# Antibody Fv design against a transposase

Target sequence (transposase, possibly a single domain): MSKRHILKEVNAKSMCGMEIVVEQIFENIFEKNLASSEIQQNWLPLSKIVISDKVINLDQDNSFAHPRTGKVFKVLNS

Starting Fv: VH: EVQLVESGGGLVQPGGSLRLSCAASGFSISGLIMSWVRQAPGKGPEWVANIIDDNGLTHYVDSVKGRFTISRDNAKNSLYLQMNSLRAEDTAVYYCARFRTRGVLKNYWGQGTLVTVSS VL: DIQMTQSPSSLSASVGDRVTVTCRASEFVDNYLNWYQQKPGKAPKVLIYAADKLESGVPSRFSGSGSGTDFTLTISSLQPEDFATYYCQQTFVLPFTFGQGTKLEIK

Predicted starting complex, target first:
């Protein structure tokens, strides 16, 4: 079964408190609800964001370096 | 000047193979979502495949799964489409493309390369 | 995959007319929608991105609106060079799928 991916806006914050909006790639997970026999669609965040049209991998702590400035941000509310 | 230039199209018999190339200039493809889109005669564009990142996260339209493989070579700034087990319905102009989501970079399409699958 | 449905499939109009083309997504795509113009023998050219943002170098007579699932491209005063086929494309769910097109012909 092909997995679906979407782009969702998320906030990211630097150590100095600057906030920006970037896009995060989410993956669609289908889970069958055995009690109801329904298939549930869940969206899980991947460790990948899109900023300035570039896909950037997040570090283990959900952080990334901005591709233009090198400034470090962390993704909020993943 | 930004350019995407496709090559490798041609006439091939059903069941044959072709490898399409797309050379980018004026920008780096590294980190960009890159796509192949095809357009059959008299029809609209159809997305074929995309590669999301340098690690090879990919998607394919169902009609080409298992037959086509998208790949990239960032050192050569190039995108590829390996097409195997070609069928008549694969006949189309194939475009290399980069689509803008919300960033400042423009949408770019190549000029296209014609693939004809016929006996 | 998200299905993109354009309406009408074709239309005829005169220079100076106001023209409206619609695009409906089968699922929510927020404002991640592009509009393209394609002339015979050429690759598509982007007009509008993010549903309502005009690409640089595109005349201001082109405008886009909508969000969610329903989108509209408007040409406020049709010019001779605007006779072409128009496509929408969603860029929310990978793969980024296209509408089937609307052909705009001279009356």
């Amino acid at each position: 079964m092909s997995k679906r991916h979407i782009l969702k806006e998320v906030n990211a914050k630097s150590m100095c408190g600057m906030e920006i909006v970037v896009e995060q790639i989410f993956e669609n997970i289908f889970e069958k609800n055995l009690a109801s026999s329904e298939i549930q669609q869940n969206w899980l965040p991947l460790s990948k964001i899109v900023i300035s049209d570039k896909v950037i991998n997040l570090d283990q702590d959900n952080s990334f370096a901005h591709p233009r400035t090198g400034k470090v941000f962390k993704v909020l509310n993943s | 000047e930004v350019q995407l230039v496709e090559s490798g199209g041609g006439l091939v018999q059903p069941g044959g193979s072709l490898r399409l190339s797309c050379a980018a200039s004026g920008f780096s493809i590294s980190g960009l979502i890159m796509s192949w889109v095809r357009q059959a005669p008299g029809k609209g564009p159809e997305w074929v495949a995309n590669i999301i990142d340098d690690n090879g996260l990919t998607h394919y339209v169902d009609s080409v799964k298992g037959r086509f493989t998208i790949s990239r070579d960032n050192a050569k700034n190039s995108l590829y489409l390996q097409m195997n087990s070609l069928r008549a319905e694969d006949t189309a102009v194939y475009y290399c493309a980069r689509f803008r989501t919300r960033g400042v970079l423009k949408n770019y399409w190549g000029q296209g390369t014609l693939v004809t699958v016929s006996s | 995959d998200i299905q993109m449905t354009q309406s009408p499939s074709s239309l005829s109009a005169s220079v100076g007319d106001r023209v409206t083309v619609t695009c409906r997504a089968s699922e929510f795509v927020d404002n991640y929608l592009n509009w393209y113009q394609q002339k015979p023998g050429k690759a598509p050219k982007v007009l509008i991105y993010a549903a309502d943002k005009l690409e640089s170098g595109v005349p201001s007579r082109f405008s886009g609106s909508g969000s969610g699932t329903d989108f509209t491209l408007t040409i406020s005063s049709l010019q001779p060079e605007d006779f072409a086929t128009y496509y929408c494309q969603q860029t929310f769910v990978l793969p980024f799928t296209f509408g089937q097109g609307t052909k705009l012909e001279i009356k």

The site comprises strand residues R4 to L7, E9, E23, I25, K48, K54, V55 and N57, with loop residues S2, K3 and D53. In the starting design, the light chain pairs with the backbone of H5 and L7, while the heavy chain loops gather around K48 and D53 to V55.

Binder residues carry H: (heavy) or L: (light), and target residues have no prefix. Numbering runs sequentially along each chain. All structures and outcomes here are computer predictions from a modelled interface, and none has been measured.

1. The first step pairs H:R100Q in CDR-H3 with L:F92H in CDR-L3. H:R100 has no lasting target contact, while L:F92 lies against L7 and pairs with its backbone. Predicted binding is essentially unchanged, and the starting design stays. L:H92 keeps the backbone hydrogen bond and leans on I6, and H:Q100 only grazes S52 and D53. A bond made through the main chain probably leaves some freedom in the side chain.

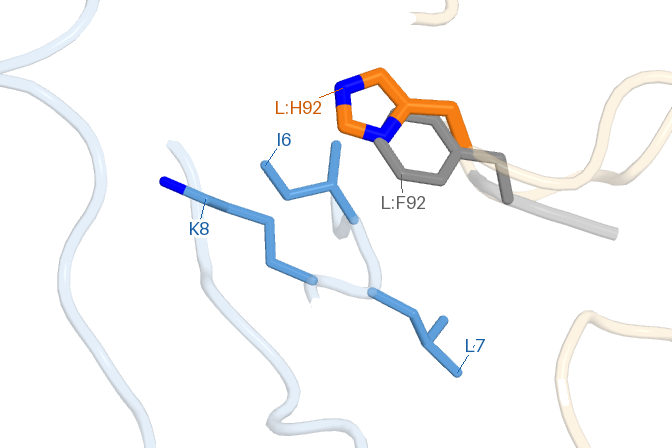
L:F92H beside I6, L7 and K8, with the old side chain gray, the new one orange and target residues blue. The close-ups each come from a single predicted structure, whose polar contacts are dashed; the description keeps to bonds found in a majority of the models.

2. H:S30L in CDR-H1 comes with H:D53F in CDR-H2. The serine's backbone hydrogen-bonds to K54, and the aspartate forms a salt bridge with K48. The variant is a poorer predicted binder and is dropped. It has no reliable bound structure, so its contacts cannot be read. Facing K48 with a nonpolar ring in place of a complementary charge is a plausible cost, though either mutation could be responsible.

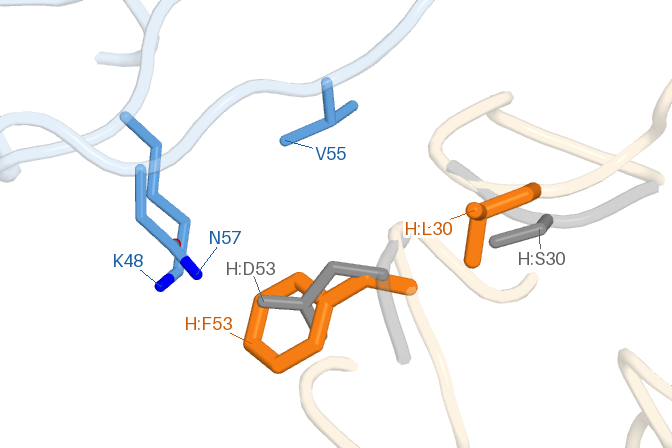
H:D53F and H:S30L, shown with K48, V55 and N57.

3. This step makes H:G31N and H:L105V. The glycine pairs with the backbone of V55, and the CDR-H3 leucine rests on D53 and hydrogen-bonds to it through its main chain. Predicted binding is improved, and both mutations are carried forward. H:N31 keeps the V55 bond, while H:V105 loses steady contact. H:I33 now meets V50 and pairs with the D53 backbone, although other contacts fade, including H:S30 with K54. CDR-H1 may sit better, but neither mutation can be credited alone.

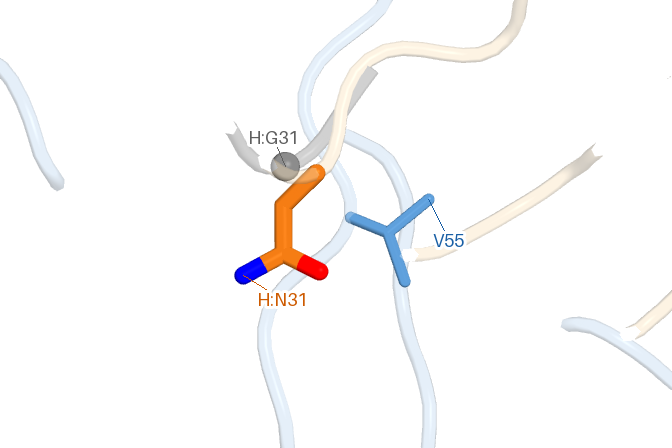
H:G31N next to V55.

4. Next come H:I33V and H:R102M. The isoleucine touches V50 and V55 and pairs with the D53 backbone; the arginine makes a salt bridge to E9 and a main-chain bond to E23. Predicted binding is sharply reduced, so neither is kept. The variant cannot be placed on the target with confidence. A shorter side chain at H:33 and the loss of a polar tip at H:102 are both possible causes.

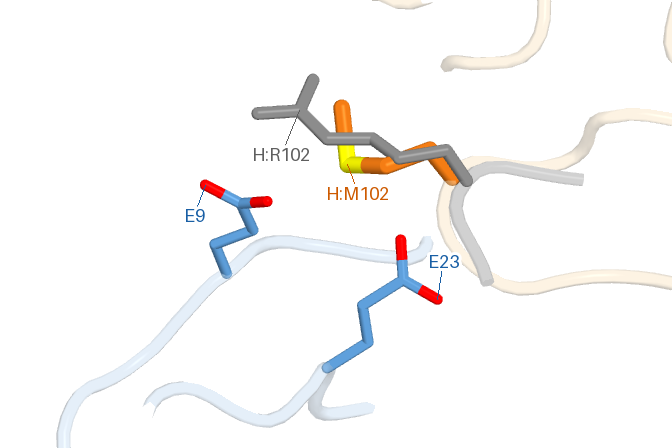
H:R102M with E9 and E23.

5. H:N55D in CDR-H2 is combined with L:P95S in CDR-L3. The asparagine only brushes K48, and the proline makes no consistent target contact. The pair is computed to be favorable and gives the best design so far. H:D55 forms a salt bridge with K48 and a hydrogen bond to N57, while L:S95 still has no steady partner. Adding negative charge beside the lysine with little change in shape is the likely benefit, though an indirect effect of the serine remains possible.

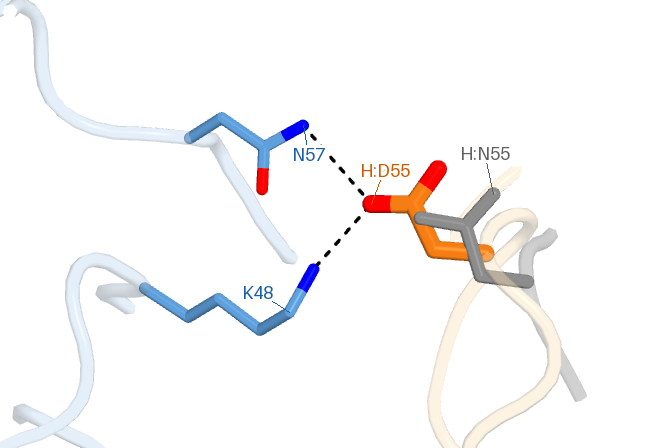
H:N55D alongside K48 and N57.

6. The mutations are H:S28E and H:R98Q. In the best design so far, H:S28 skims K54 and H:R98 only just reaches D53. Predicted binding stays about level, and the pair is not adopted. Both new residues remain at the fringe, and H:E28 forms no salt bridge with K54. An opposite charge seems to offer little unless it is positioned to engage its partner.

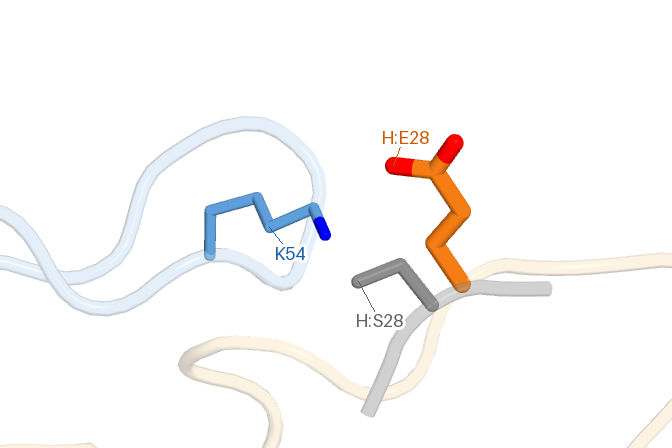
H:S28E near K54.

7. H:L32H and H:V105H are made together. The leucine sits against D53 and K54, and the valine by now contacts D53. This is a poorer predicted binder and is set aside. H:H32 keeps the packing and hydrogen-bonds to the D53 backbone, but H:H105 hardly reaches D53. The bond from H:S30 to K54 disappears, as does the packing of H:N31 and H:D53 on V55. The rings may unsettle their neighbors by more than the new bond repays.

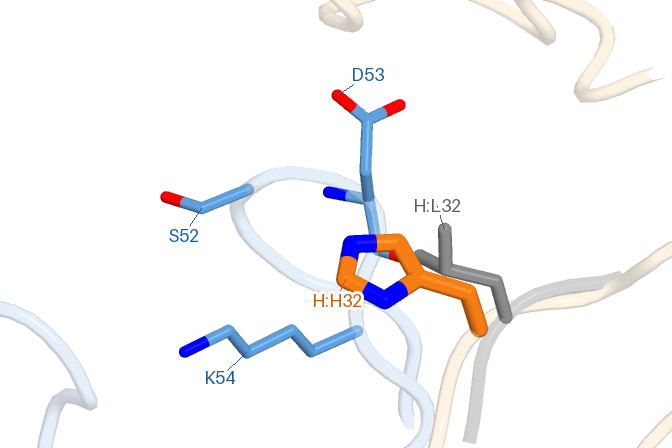
H:L32H with S52, D53 and K54.

8. Within CDR-H1, H:S28L accompanies H:L32F. The serine lightly touches K54, and the leucine lies on D53 and K54. The change is computed to be unfavorable and is discarded. H:F32 retains the leucine's partners, while H:L28 has no stable contact. H:S30 again loses its bond to K54, and H:N31 its packing on V55, which suggests that a ring at H:32 displaces the loop.

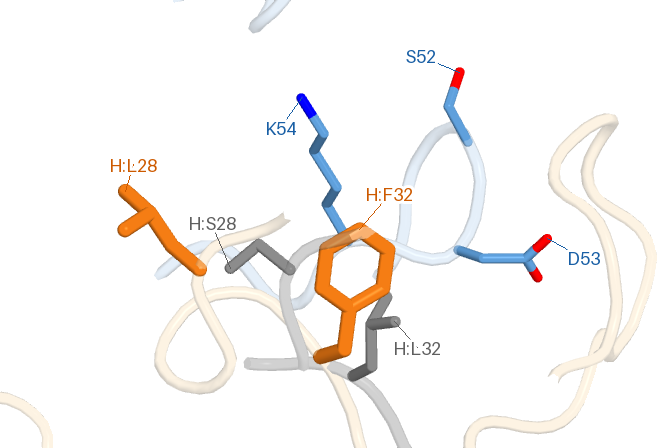
H:L32F and H:S28L, shown with S52, D53 and K54.

9. This step joins H:R102Y to L:Y32F in CDR-L1. The arginine lies along E9 and E23 and is salt-bridged to E9; the tyrosine contacts L7 and E23 and hydrogen-bonds to the latter. Predicted binding is reduced, and the step 5 design stands. H:Y102 offers E9 a hydrogen bond in place of the salt bridge, and L:F32, lacking a hydroxyl, keeps only L7. The glutamates are probably left with less suitable polar partners.

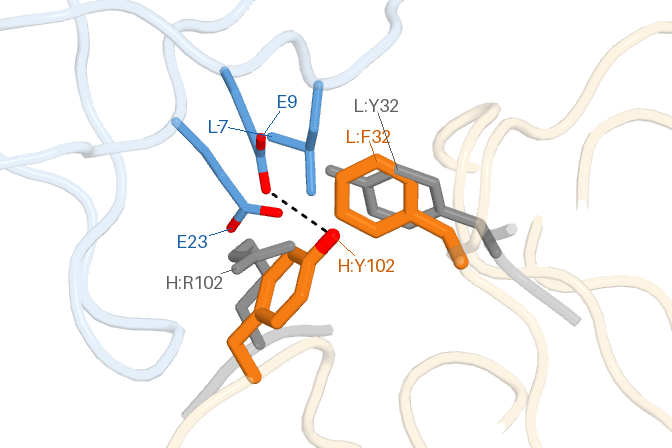
H:R102Y and L:Y32F among L7, E9 and E23.

10. H:L57Q is tried with L:E27D. The CDR-H2 leucine rests on H5, and the CDR-L1 glutamate forms a salt bridge with R4. The result is a far poorer predicted binder and is not kept. L:D27 preserves the salt bridge, but H:Q57 merely grazes H5, I25 and K48, and H:H59 loses its hydrogen bond to H5. Looser contact around H5 is the likelier cause, although the shorter acid may contribute.

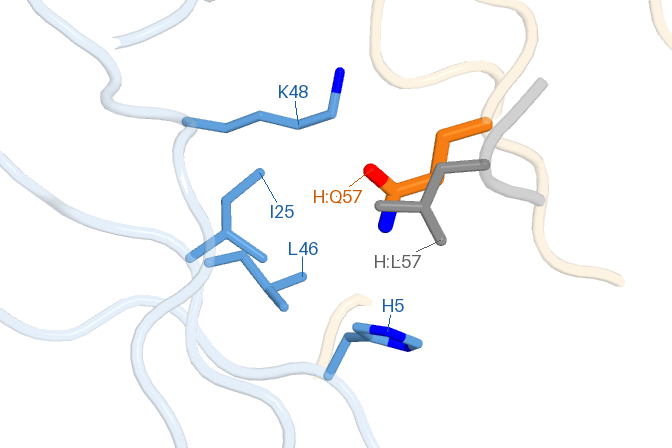
H:L57Q with H5, I25, L46 and K48.

11. The next pair is H:L32Y and L:L94Q. H:L32 contacts D53 and K54, while L:L94 lies against H5 and L7 and pairs with the H5 backbone. The mutations are computed to be strongly unfavorable and are dropped. H:Y32 loses K54, and L:Q94 holds H5 but loses L7. The bonds from H:S30 to K54 and H:D55 to N57 also go. Both a bulky ring in CDR-H1 and a polar amide beside nonpolar L7 may be to blame.

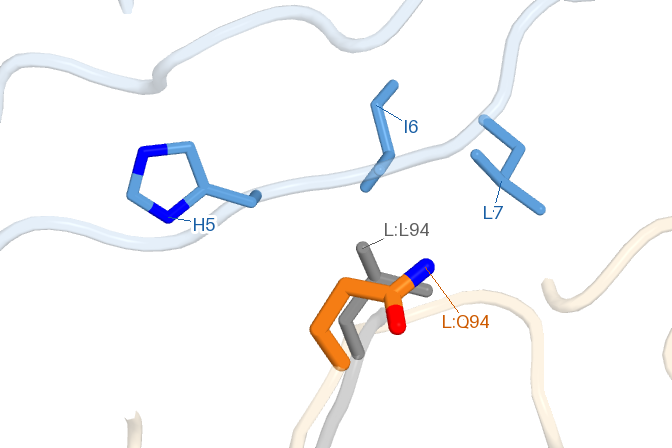
L:L94Q beside H5, I6 and L7.

12. H:R102Q and L:Y32K replace the arginine that bridges to E9 and the tyrosine that touches L7 and bonds to E23. Predicted binding is little changed, so the best design so far remains. H:Q102 hydrogen-bonds to E23 and to the backbone of V50 and S52. L:K32 lies along L7 and forms a salt bridge with E23. These new polar contacts appear to make up for the lost E9 bridge.

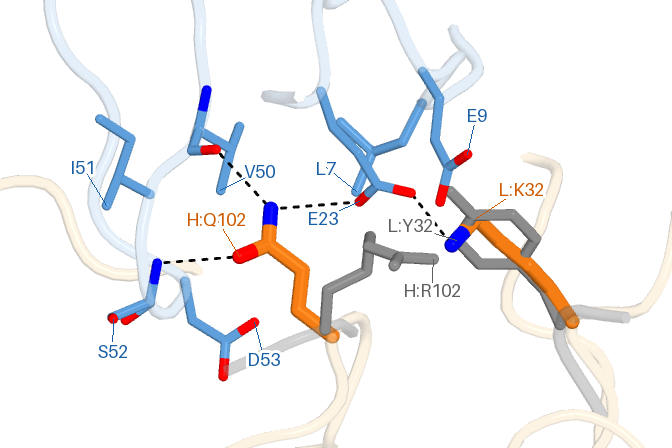
H:R102Q and L:Y32K with L7, E9, E23 and V50 to D53.

13. The reversion H:D55N is paired with L:Y32N. The aspartate engages K48 and N57, and the tyrosine L7 and E23. Predicted binding is reduced, and neither mutation is retained. H:N55 makes only glancing contact with K48 and N57, while L:N32 still bonds to E23 but no longer covers L7. This fits a useful role for the charge at H:55, though the lost packing could matter as well.

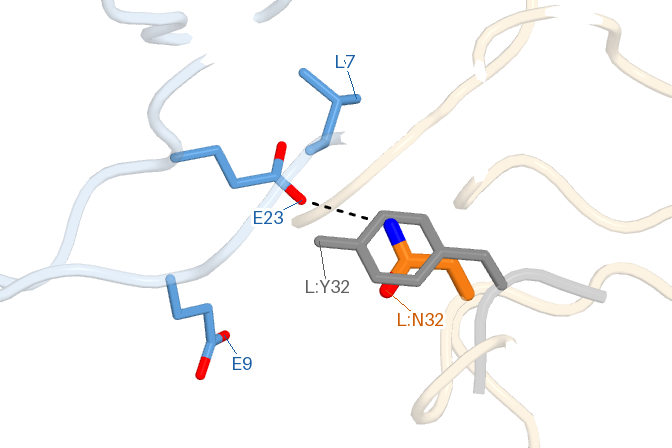
L:Y32N near L7, E9 and E23.

14. H:S30D comes with H:T101H. The serine's main chain bonds to K54, and the threonine touches L7 and hydrogen-bonds to D53. The pair is computed to be roughly neutral and is not carried forward. H:D30 keeps the main-chain bond and adds a salt bridge to K54, whereas H:H101 keeps L7 but gives up the D53 bond. The gain and loss may cancel, or both may be minor.

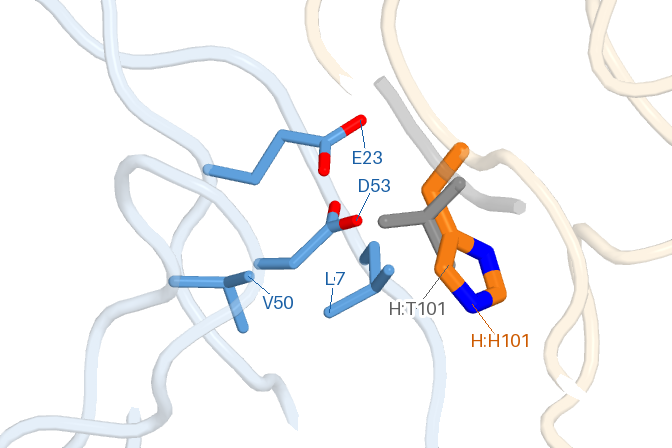
H:T101H with L7, E23, V50 and D53.

15. In CDR-H3, H:F99L is combined with the reversion H:V105L. The phenylalanine has no persistent target contact, and the valine rests on D53. The variant is a better predicted binder, and both mutations are kept. H:L105 lies against D53, and both it and H:V104 now bond to that residue through their main chains. H:L99 has no steady contact, so any effect it has is probably through loop shape. If leucine does suit H:105 better, step 3 may have succeeded despite the valine, but no step isolates this.

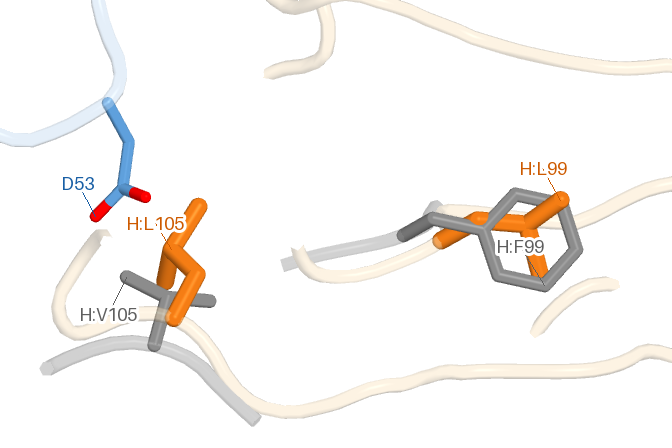
H:V105L and H:F99L, shown with D53.

## Final design

The step 15 design is the best overall and a far better predicted binder than the start, with an interface modelled at moderate confidence. It carries H:G31N, H:N55D, H:F99L and L:P95S, and H:105 is back to its original leucine.

Final Fv: VH: EVQLVESGGGLVQPGGSLRLSCAASGFSISNLIMSWVRQAPGKGPEWVANIIDDDGLTHYVDSVKGRFTISRDNAKNSLYLQMNSLRAEDTAVYYCARLRTRGVLKNYWGQGTLVTVSS VL: DIQMTQSPSSLSASVGDRVTVTCRASEFVDNYLNWYQQKPGKAPKVLIYAADKLESGVPSRFSGSGSGTDFTLTISSLQPEDFATYYCQQTFVLSFTFGQGTKLEIK

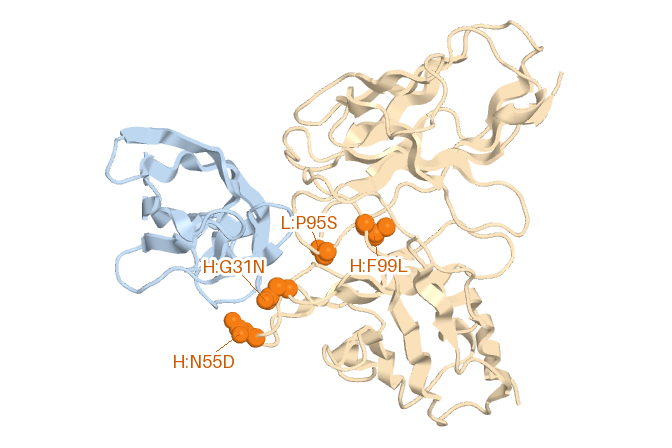
The final complex, with the target pale blue, the binder pale orange and side chains that differ from the start as orange spheres.

## What the target wants

Because mutations come in pairs, preferences at single positions are inferences. Along R4 to L7, the predictions favor backbone pairing through L:92 and L:94, leucine at L:94, H:H59 against H5, and a glutamate at L:27 facing R4. Leucine also appears preferable to glutamine at H:57, although its H5 contact is absent from the final model.

Around K48, the predictions favor aspartates at H:53 and H:55. From D53 to V55 they favor main-chain hydrogen bonds from H:30, H:31, H:104 and H:105, supported by leucines at H:32 and H:105. Near E9 and E23, they favor flexible hydrogen-bond donors at H:102 and a side chain at L:32 that both covers L7 and offers E23 a polar tip. Arginine with tyrosine and glutamine with lysine fare about equally there.

The changes to avoid are those seen in poorer predicted binders, chiefly rings at H:32, loss of either acid beside K48, glutamine at H:57 or L:94, a residue at L:32 that serves only L7 or only E23, and the combination of H:I33V with H:R102M.